# Designing a Minibinder Against a Leucine-Rich Repeat Protein

## The surface and the starting design

The part of the target that the binder covered was a short exposed strand with loops on either side. It offered greasy side chains, a strand edge with open backbone, and a few charged residues. The target was a leucine-rich repeat domain-containing protein from Eubacteriales, and the sequence below may be one domain of it. The binder was a minibinder of 79 residues.

Nothing here was measured: the structures and the binding outcomes alike are computational predictions.

Target sequence: VGRGVTSVYTHYNDELPFYGMTGVETVSFLGETPPSASYSWNNNIFDGMAGLKTVYVPKGAYKAYSDAYRENLPETVRIKETGGDDFIVVDGEVTGYTGDSTEVTIPEGITKIGTSAFKKSQIQKITIPAEVTEIGENAFQGSTALQEVVFSGKNNVAEIGSYAFSGCGELTGFSFG

Starting binder sequence: MREYKAKINGEEAEAYKVKGDGIAVKKDDEIIFIEEDDDGTEPSIKNAEVTKTEDGFTVKFKKTEDSEPVTVEVEYLDR

Backbone model:
């Protein structure tokens, strides 16, 4: 499958280096900077990769690759850091989720769910502990399977950013303070 | 145009240049994308072990902390 197509195409289109490689399930990038990040309107480098499941990126590079590629990747494709934890955390803020679980509990000690942290995720249920006071812009944008958001403990969320739940068409359970 | 011979974990793999900045090494269901330096010498990669060889380089990295290492061997064939 895709044998002849994969051999021929890659030299003519730097924006589509993997075109037609339908049997490929993983792509591992070893560089800190996403290839084709400079092509501002077209980050479809994964076009034609119907079998893609996982994109591995270096530790510390999740945000760069997610910013470049998440919008153009189906929700079924996970971006994971090599050797990394499921939650990408910076200074008490979850900035990304790379795990495979569909039911997720935000760890203790987190005060903010950051911009796009669960954008186009596969989660169905998320439990948000009382320490979280802020949900960032686009935090759950495009998480089409999200059915339930549970605030455990006191309802301390004071701010919800623009488009935080945009595209969450299955969301049925929700409570906040 | 530079041509390559490659292996992933000792098994033959396809390798080809991606215009701009790198080499794609493909075998079965996976692609490993390796940046090249500007002058075409062995790459310098912070999150992987790179070893220069007589005709190319070897890159070793882990996908997860507990996974088996992935070893990619690249040999330049244009000489």

In the starting model, the binder's fourth strand ran along the target's T26 to L30. There I31 and F33 paired with the target through their backbones, while their side chains met greasy residues such as F18, V24, V27 and F29. F61 and I45 covered the target's L30. At the edges, K63 lay against Y56 and N47 against P58, both on the target.

Each mutant below was built on the current lead, meaning the best design so far, and was compared with it. Try to guess each outcome from the chemistry before reading on.

## Mutant 1: I31→Y + T64→F

I31, on the binder's fourth strand, touched the target's F18, V24 and V27, and its backbone hydrogen-bonded with T26 and S28. T64, in a loop, only brushed the target's G83. Here's my read on I31→Y + T64→F: probably a large loss in predicted affinity. The model could no longer place the binder with confidence, so no new contacts can be read. Tyrosine may have been too bulky for the spot I31 filled, though T64 changed as well. The starting design remained the current lead.

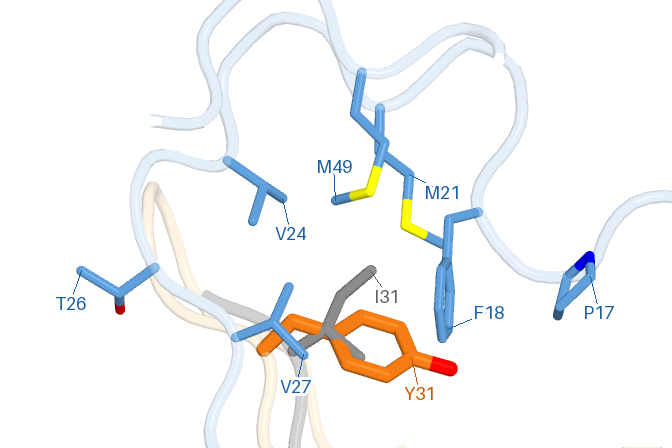
Close-up of I31→Y, with the old side chain in gray, the new one in orange and target residues including F18, V24 and V27 in blue. Throughout, dashed lines are the polar contacts of just the one model drawn; only those that persist from model to model count as bonds in the text.

## Mutant 2: D28→S + K63→R

D28, in a loop, brushed the target's G23 and V24. K63, in a loop near the other end of the interface, lay against the target's Y56 and shared backbone hydrogen bonds with G83. Variant D28→S + K63→R is annotated as affinity-preserving, by prediction. S28 still grazed V24, and R63 kept both of K63's contacts. Elsewhere, the binder's K19 let go of the target's D14. Arginine is also long and positively charged, which probably explains why it could stand in for lysine. The current lead did not change.

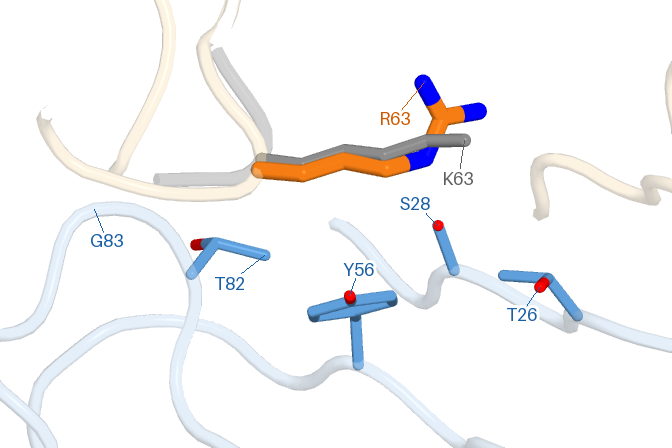
Close-up of K63→R with the target's Y56, T82 and G83.

## Mutant 3: M1→N + I31→W

M1, at the start of the binder, had no lasting contact with the target. I31 still held its place against the target's F18, V24 and V27, with backbone bonds to T26 and S28. Should M1→N + I31→W be adopted, the target is predicted to be held far more weakly. Again the model settled on no trustworthy placement. Since M1 had touched nothing, the large tryptophan is the likelier culprit, but the pair was not separated. The mutant was set aside.

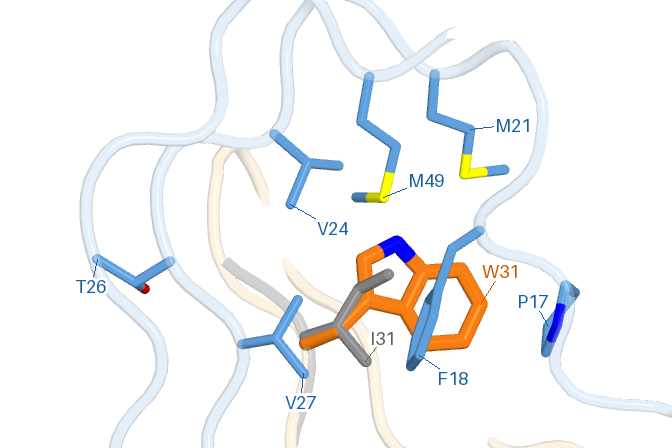
Close-up of I31→W with the target's F18, M21, V24 and V27.

## Mutant 4: E30→T + I45→S

E30, on the fourth strand, grazed the target's V24 and T26. I45, in a loop, covered the target's L30. Here's my read on E30→T + I45→S: probably no real difference in predicted affinity. T30 grazed the same two residues, and the side chain of S45 hydrogen-bonded to the backbone of L30. The binder's D21 also gained contact with the target's P35, while K46 lost E32. The new hydrogen bond may have made up for the greasy contact that left with I45. The starting design was still the current lead.

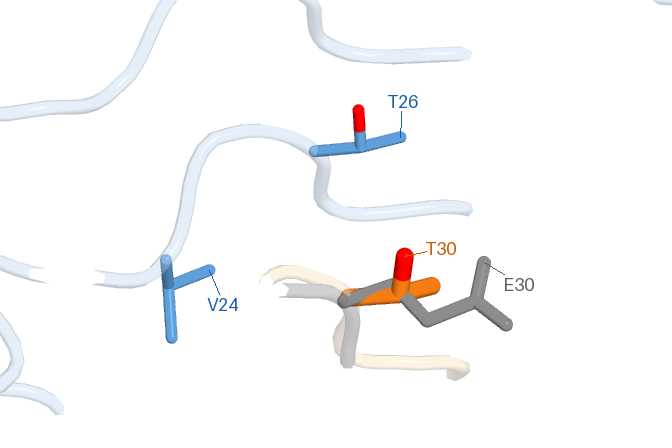
Close-up of E30→T with the target's V24 and T26.

## Mutant 5: I31→T + K62→R

I31 made the same contacts as before, and K62, in the loop after the sixth strand, brushed the target's T82. Variant I31→T + K62→R is annotated as affinity-lowering, by prediction. No reliable placement emerged, so the new contacts are unknown. Threonine is smaller and more polar than isoleucine, which probably suited the greasy neighbors less well. The current lead stayed in place.

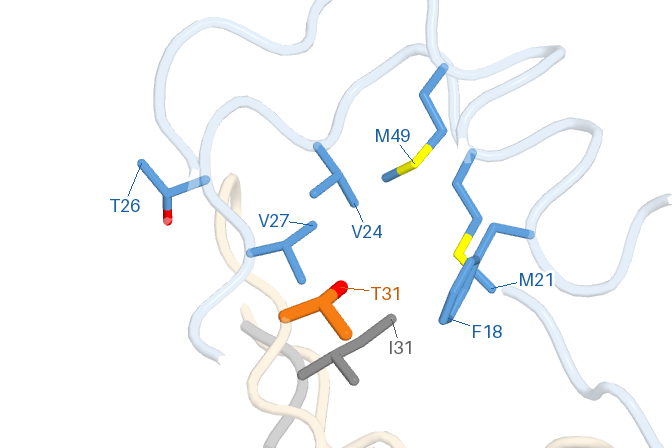
Close-up of I31→T with the target's F18, V24, T26 and V27.

## Mutant 6: I45→S + N47→D

I45 lay over the target's L30, and N47, two residues along the same loop, rested on the target's P58. Should I45→S + N47→D be adopted, the target is predicted to be held more tightly. S45 now only skimmed L30, E32 and P58, while D47 settled against K59. An acid beside a lysine brings opposite charges together, a plausible source of the gain. I45→S had made no real difference when paired with E30→T, which points toward N47→D without proving it. This mutant became the current lead.

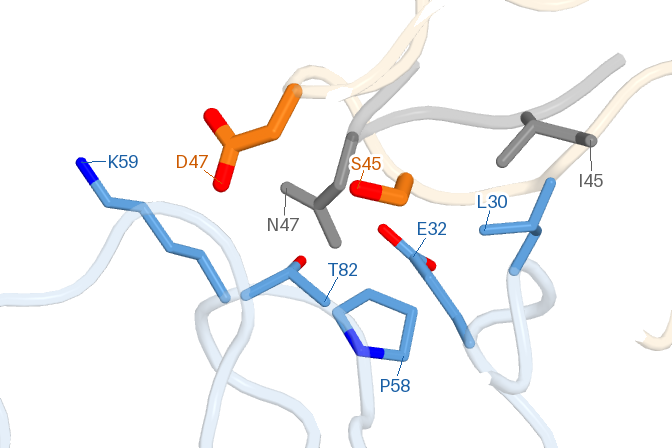
Close-up of I45→S and N47→D with the target's L30, E32, P58 and K59, the old binder laid onto the new pose.

## Mutant 7: G22→N + D29→S

G22, on the third strand, had no steady contact with the target. D29, in the loop before the fourth strand, shared backbone hydrogen bonds with the target's E25 and T26, and its acidic side chain sat close to the like-charged E25. Here's my read on G22→N + D29→S: probably a gain in predicted affinity. N22 reached the target's P35. S29 kept the backbone bonds and the contact with E25, without the like charge.

Other contacts were reshuffled. A24 and F33 now met the target's F18, and F33 also met V27, but I31 lost V27, F33 lost P35 and F61 lost T82. Asparagine has a side chain to offer where glycine has none, so N22 may have helped, but the two mutations were not separated. Both were carried forward in the new current lead.

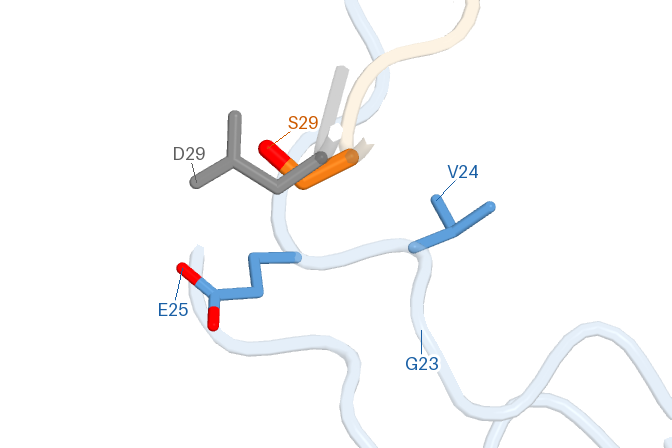
Close-up of D29→S with the target's G23, V24 and E25.

## Mutant 8: E30→R + I31→L

In this lead, E30 brushed the target's T26. I31 touched F18 and V24 and kept its backbone bonds to T26 and S28. Variant E30→R + I31→L is annotated as affinity-lowering, by prediction. R30 still brushed T26. L31 kept F18 and the backbone bonds but traded V24 for V27, and the binder's K26 picked up V24. These contacts do not explain the loss. The current lead stood.

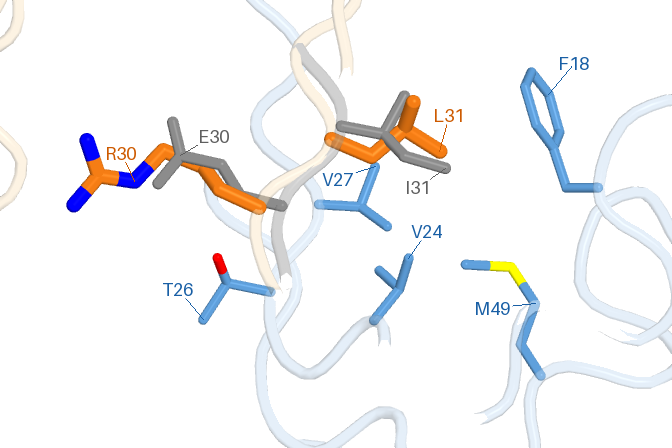
Close-up of E30→R and I31→L with the target's F18, V24, T26 and V27.

## Mutant 9: N22→G + K63→E

N22 touched the target's P35. K63 lay against Y56 and shared backbone hydrogen bonds with G83. Should N22→G + K63→E be adopted, the target is predicted to be held more weakly. G22 lost P35, and E63 kept the backbone bonds but lost Y56. The whole binder shifted: I31 regained V27, while A24 lost F18 and F33 lost both F18 and V27. Glutamate is shorter than lysine and opposite in charge, so it was probably a poor substitute, although the return to glycine may have contributed. The mutant was dropped.

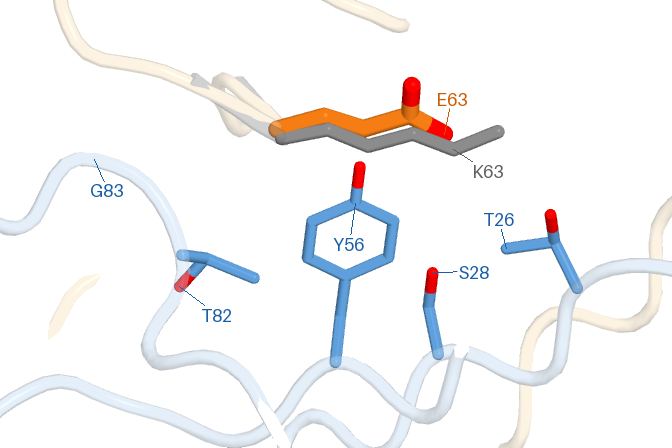
Close-up of K63→E with the target's Y56, T82 and G83.

## Mutant 10: K26→A + I31→L

K26, on the third strand, lay against the target's M21, and I31 held F18 and V24 as before. Here's my read on K26→A + I31→L: probably no real difference in predicted affinity. A26 touched nothing steadily. L31 met F18 and V27 with its backbone bonds intact, and the binder's V18 gained F18. Leucine is as greasy as isoleucine and close to it in size, which may be why it was tolerated here. That casts some suspicion on E30→R for the loss in mutant 8. The current lead was kept.

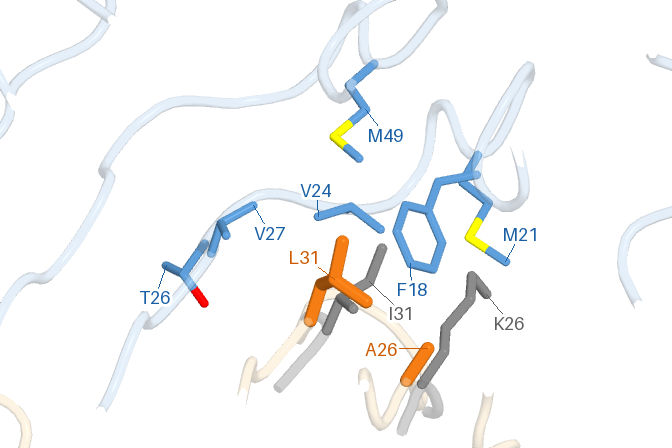
Close-up of K26→A and I31→L with the target's F18, M21, V24 and V27.

## Mutant 11: F33→I + E65→I

F33, on the fourth strand, touched the target's F18, V27 and F29, and its backbone bonded with S28 and L30. E65, in a loop, brushed G83 and G84. Variant F33→I + E65→I is annotated as affinity-lowering, by prediction. I33 kept F18, F29 and the backbone bonds but lost V27, and I65 touched nothing steadily.

The binder also shifted. Y16 gained the target's M21, V18 gained W41, and K19 made a backbone hydrogen bond to W41. In exchange, N22 lost P35, A24 lost F18 and E35 lost G31. Isoleucine is smaller than phenylalanine and has no ring, so it probably covered this greasy patch less well. The current lead held.

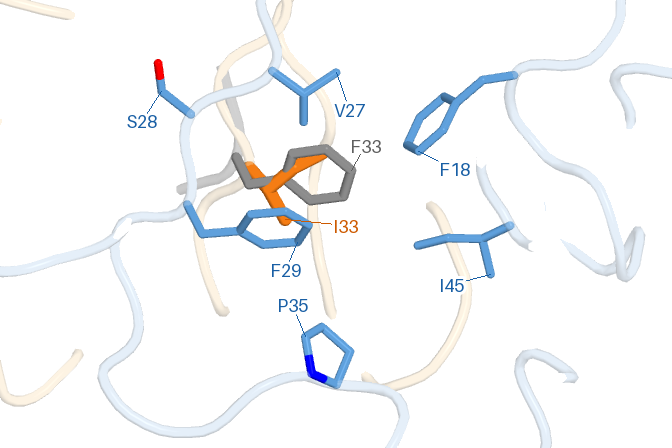
Close-up of F33→I with the target's F18, V27, F29 and I45.

## Mutant 12: I32→V + F61→S

I32, on the fourth strand, and F61, on the sixth, both covered the target's S28 and L30. Should I32→V + F61→S be adopted, the target is predicted to be held far more weakly. V32 kept both contacts, but S61 barely reached L30. Elsewhere, D47 gained P58 and E35 lost G31. A small, polar serine was probably a poor replacement for a greasy ring over L30. The current lead was unchanged.

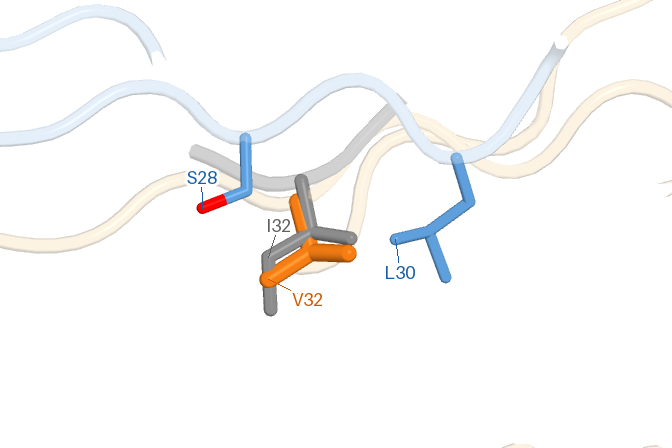
Close-up of I32→V with the target's S28 and L30.

## Mutant 13: S29→A + F61→A

S29 held the target's E25 and T26 through its backbone and lay against E25. F61 covered S28 and L30. Here's my read on S29→A + F61→A: probably a loss in predicted affinity. A29 kept every contact of S29, while A61 kept L30 but lost S28. D47 also came away from K59, and K62 lost its backbone bonds with G83. The smaller side chain at position 61 is the likelier cause. The mutant was not carried forward.

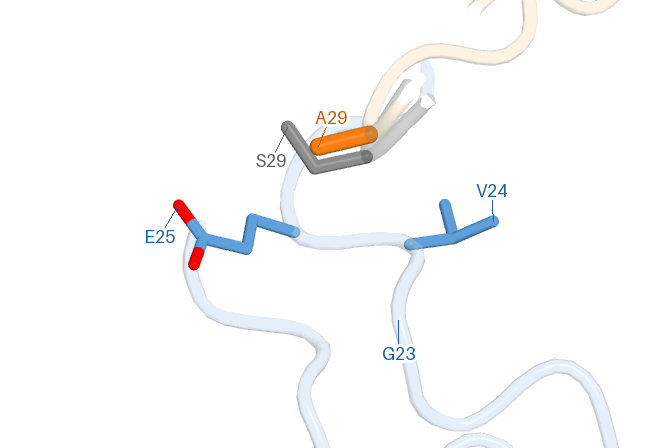
Close-up of S29→A with the target's G23, V24 and E25.

## Mutant 14: E30→V + V59→F

E30 brushed the target's T26, and V59, on the sixth strand, rested on L30. Variant E30→V + V59→F is annotated as strongly affinity-lowering, by prediction. Yet V30 still brushed T26, F59 still rested on L30, and D47 even gained P58. The contacts give no reason for so large a drop. The current lead remained.

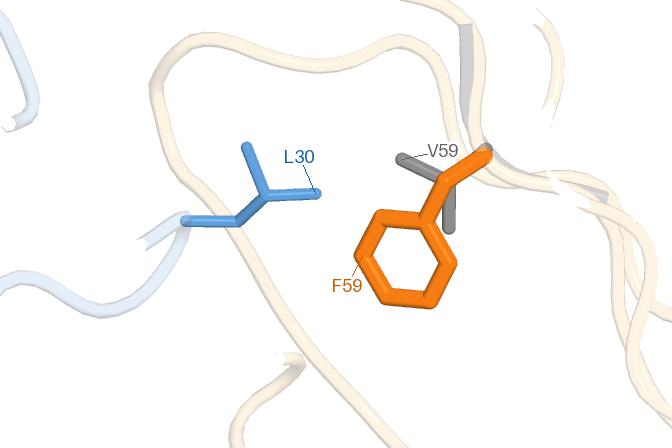
Close-up of V59→F with the target's L30.

## Mutant 15: S29→E + I32→V

S29 made the contacts just described, and I32 covered the target's S28 and L30. Should S29→E + I32→V be adopted, the target is predicted to be held equally tightly. E29 kept the contacts of S29 but put an acid back beside E25. V32 kept L30 and lost S28. I31 gained V27 and F33 gained P35, while N22 lost P35, A24 lost F18 and F33 lost V27. The like charge was apparently tolerated, or its cost was offset elsewhere. With no gain, the current lead stayed.

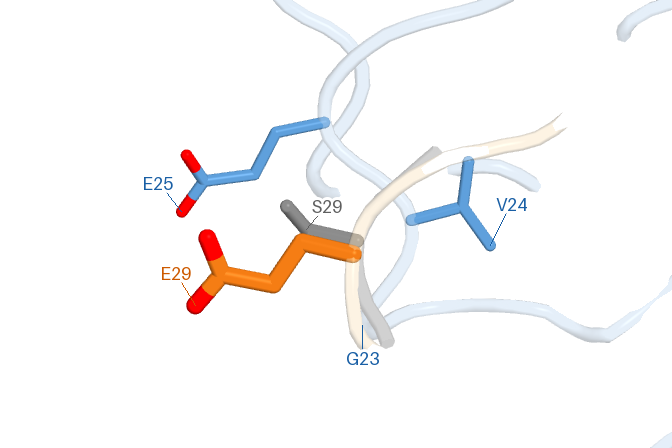
Close-up of S29→E with the target's G23, V24 and E25.

## Mutant 16: K26→Y + S44→I

K26 lay against the target's M21, and S44, in a loop, brushed L30. Here's my read on K26→Y + S44→I: probably a gain in predicted affinity. Y26 touched both M21 and V24, and I44 brushed L30 and G31. A broad aromatic ring suits two greasy neighbors, which may account for the gain, though S44→I could have contributed. This mutant became the current lead.

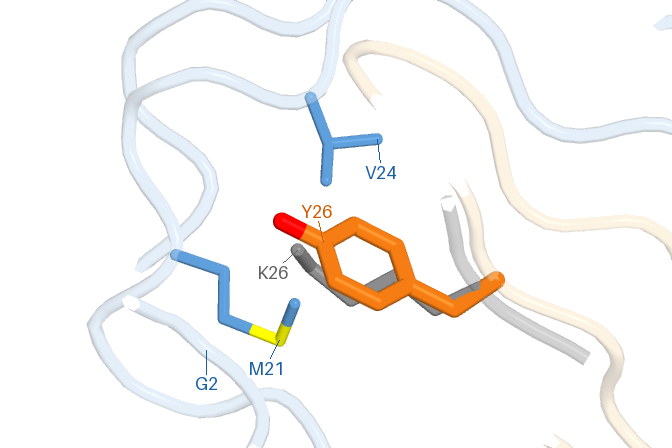
Close-up of K26→Y with the target's G2, M21 and V24.

## Mutant 17: K19→P + I31→L

K19, in a loop, hydrogen-bonded through its side chain to the backbone of the target's S38. I31 held F18 and V24, with backbone bonds to T26 and S28. Variant K19→P + I31→L is annotated as strongly affinity-lowering, by prediction. The model gave no dependable placement, so there are no contacts to explain the drop. The current lead was retained.

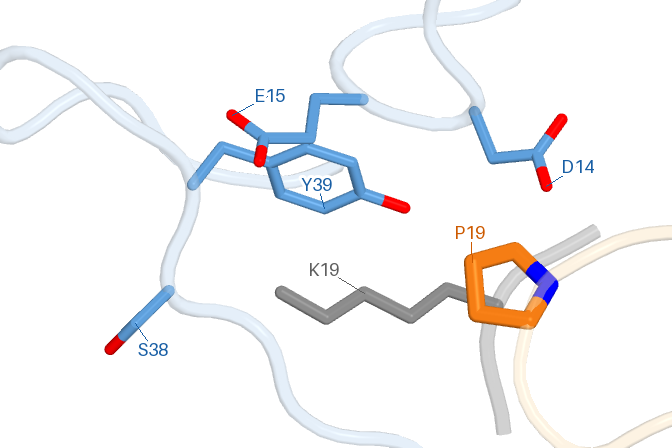
Close-up of K19→P with the target's D14, E15, S38 and Y39, the variant laid onto the earlier design's pose.

## Mutant 18: K19→P + T53→K

K19 again bonded to the backbone of the target's S38, and T53, in a loop, had no steady contact. Should K19→P + T53→K be adopted, the target is predicted to be held equally tightly. P19 lay against the target's A37 and W41, V18 also gained W41, and K53 touched nothing steadily. The new greasy contacts may have offset the lost hydrogen bond. K19→P alone is therefore an unlikely explanation for mutant 17. The current lead was not replaced.

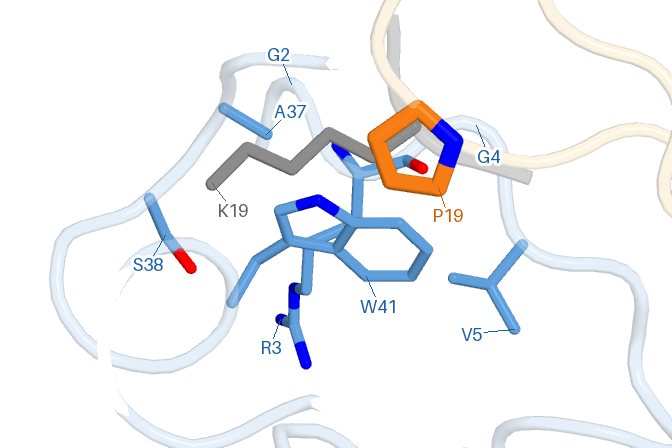
Close-up of K19→P with the target's A37, S38 and W41.

## The final design

The best design overall was mutant 16, which carried I45→S, N47→D, G22→N, D29→S, K26→Y and S44→I. It is predicted to hold the target far more tightly than the starting design did, and its modelled interface is confident.

Final binder sequence: MREYKAKINGEEAEAYKVKGDNIAVYKDSEIIFIEEDDDGTEPISKDAEVTKTEDGFTVKFKKTEDSEPVTVEVEYLDR

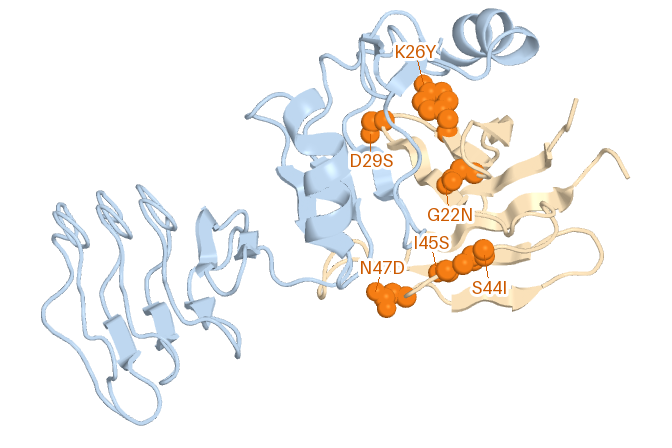
The whole final complex, with the target in pale blue, the binder in pale orange and the side chains that differ from the start as orange spheres.

## What this target wants from a binder

The predictions favor a binder whose fourth strand pairs with the target's T26 to L30 and carries greasy side chains. Position 31 wants a medium-sized aliphatic residue. Isoleucine is the safe choice, and leucine passed in one pairing but not in two others. Tyrosine, tryptophan and threonine all came with predicted losses. Position 33 favors phenylalanine, which meets F18, V27 and F29. Position 32 accepted valine in one pairing.

F61 should stay large and aromatic over S28 and L30, since both mutants that shrank it were predicted to bind less well. Position 26 appears to favor tyrosine against M21 and V24. V59 is best left alone, because its one change came with a large, unexplained loss.

Around the edges, charge seems to matter more. An acid at position 47 suits the target's K59, and a long, positive residue at position 63 suits the site near Y56, where glutamate is best avoided. Position 30 accepted threonine, but arginine and valine there each came with a loss in a pair. Position 29 is forgiving, as its backbone bonds survived every change. Position 19 accepted proline once, so its hydrogen bond looks useful but not essential.

Most of these lessons come from paired mutations, so single changes would be the natural next test.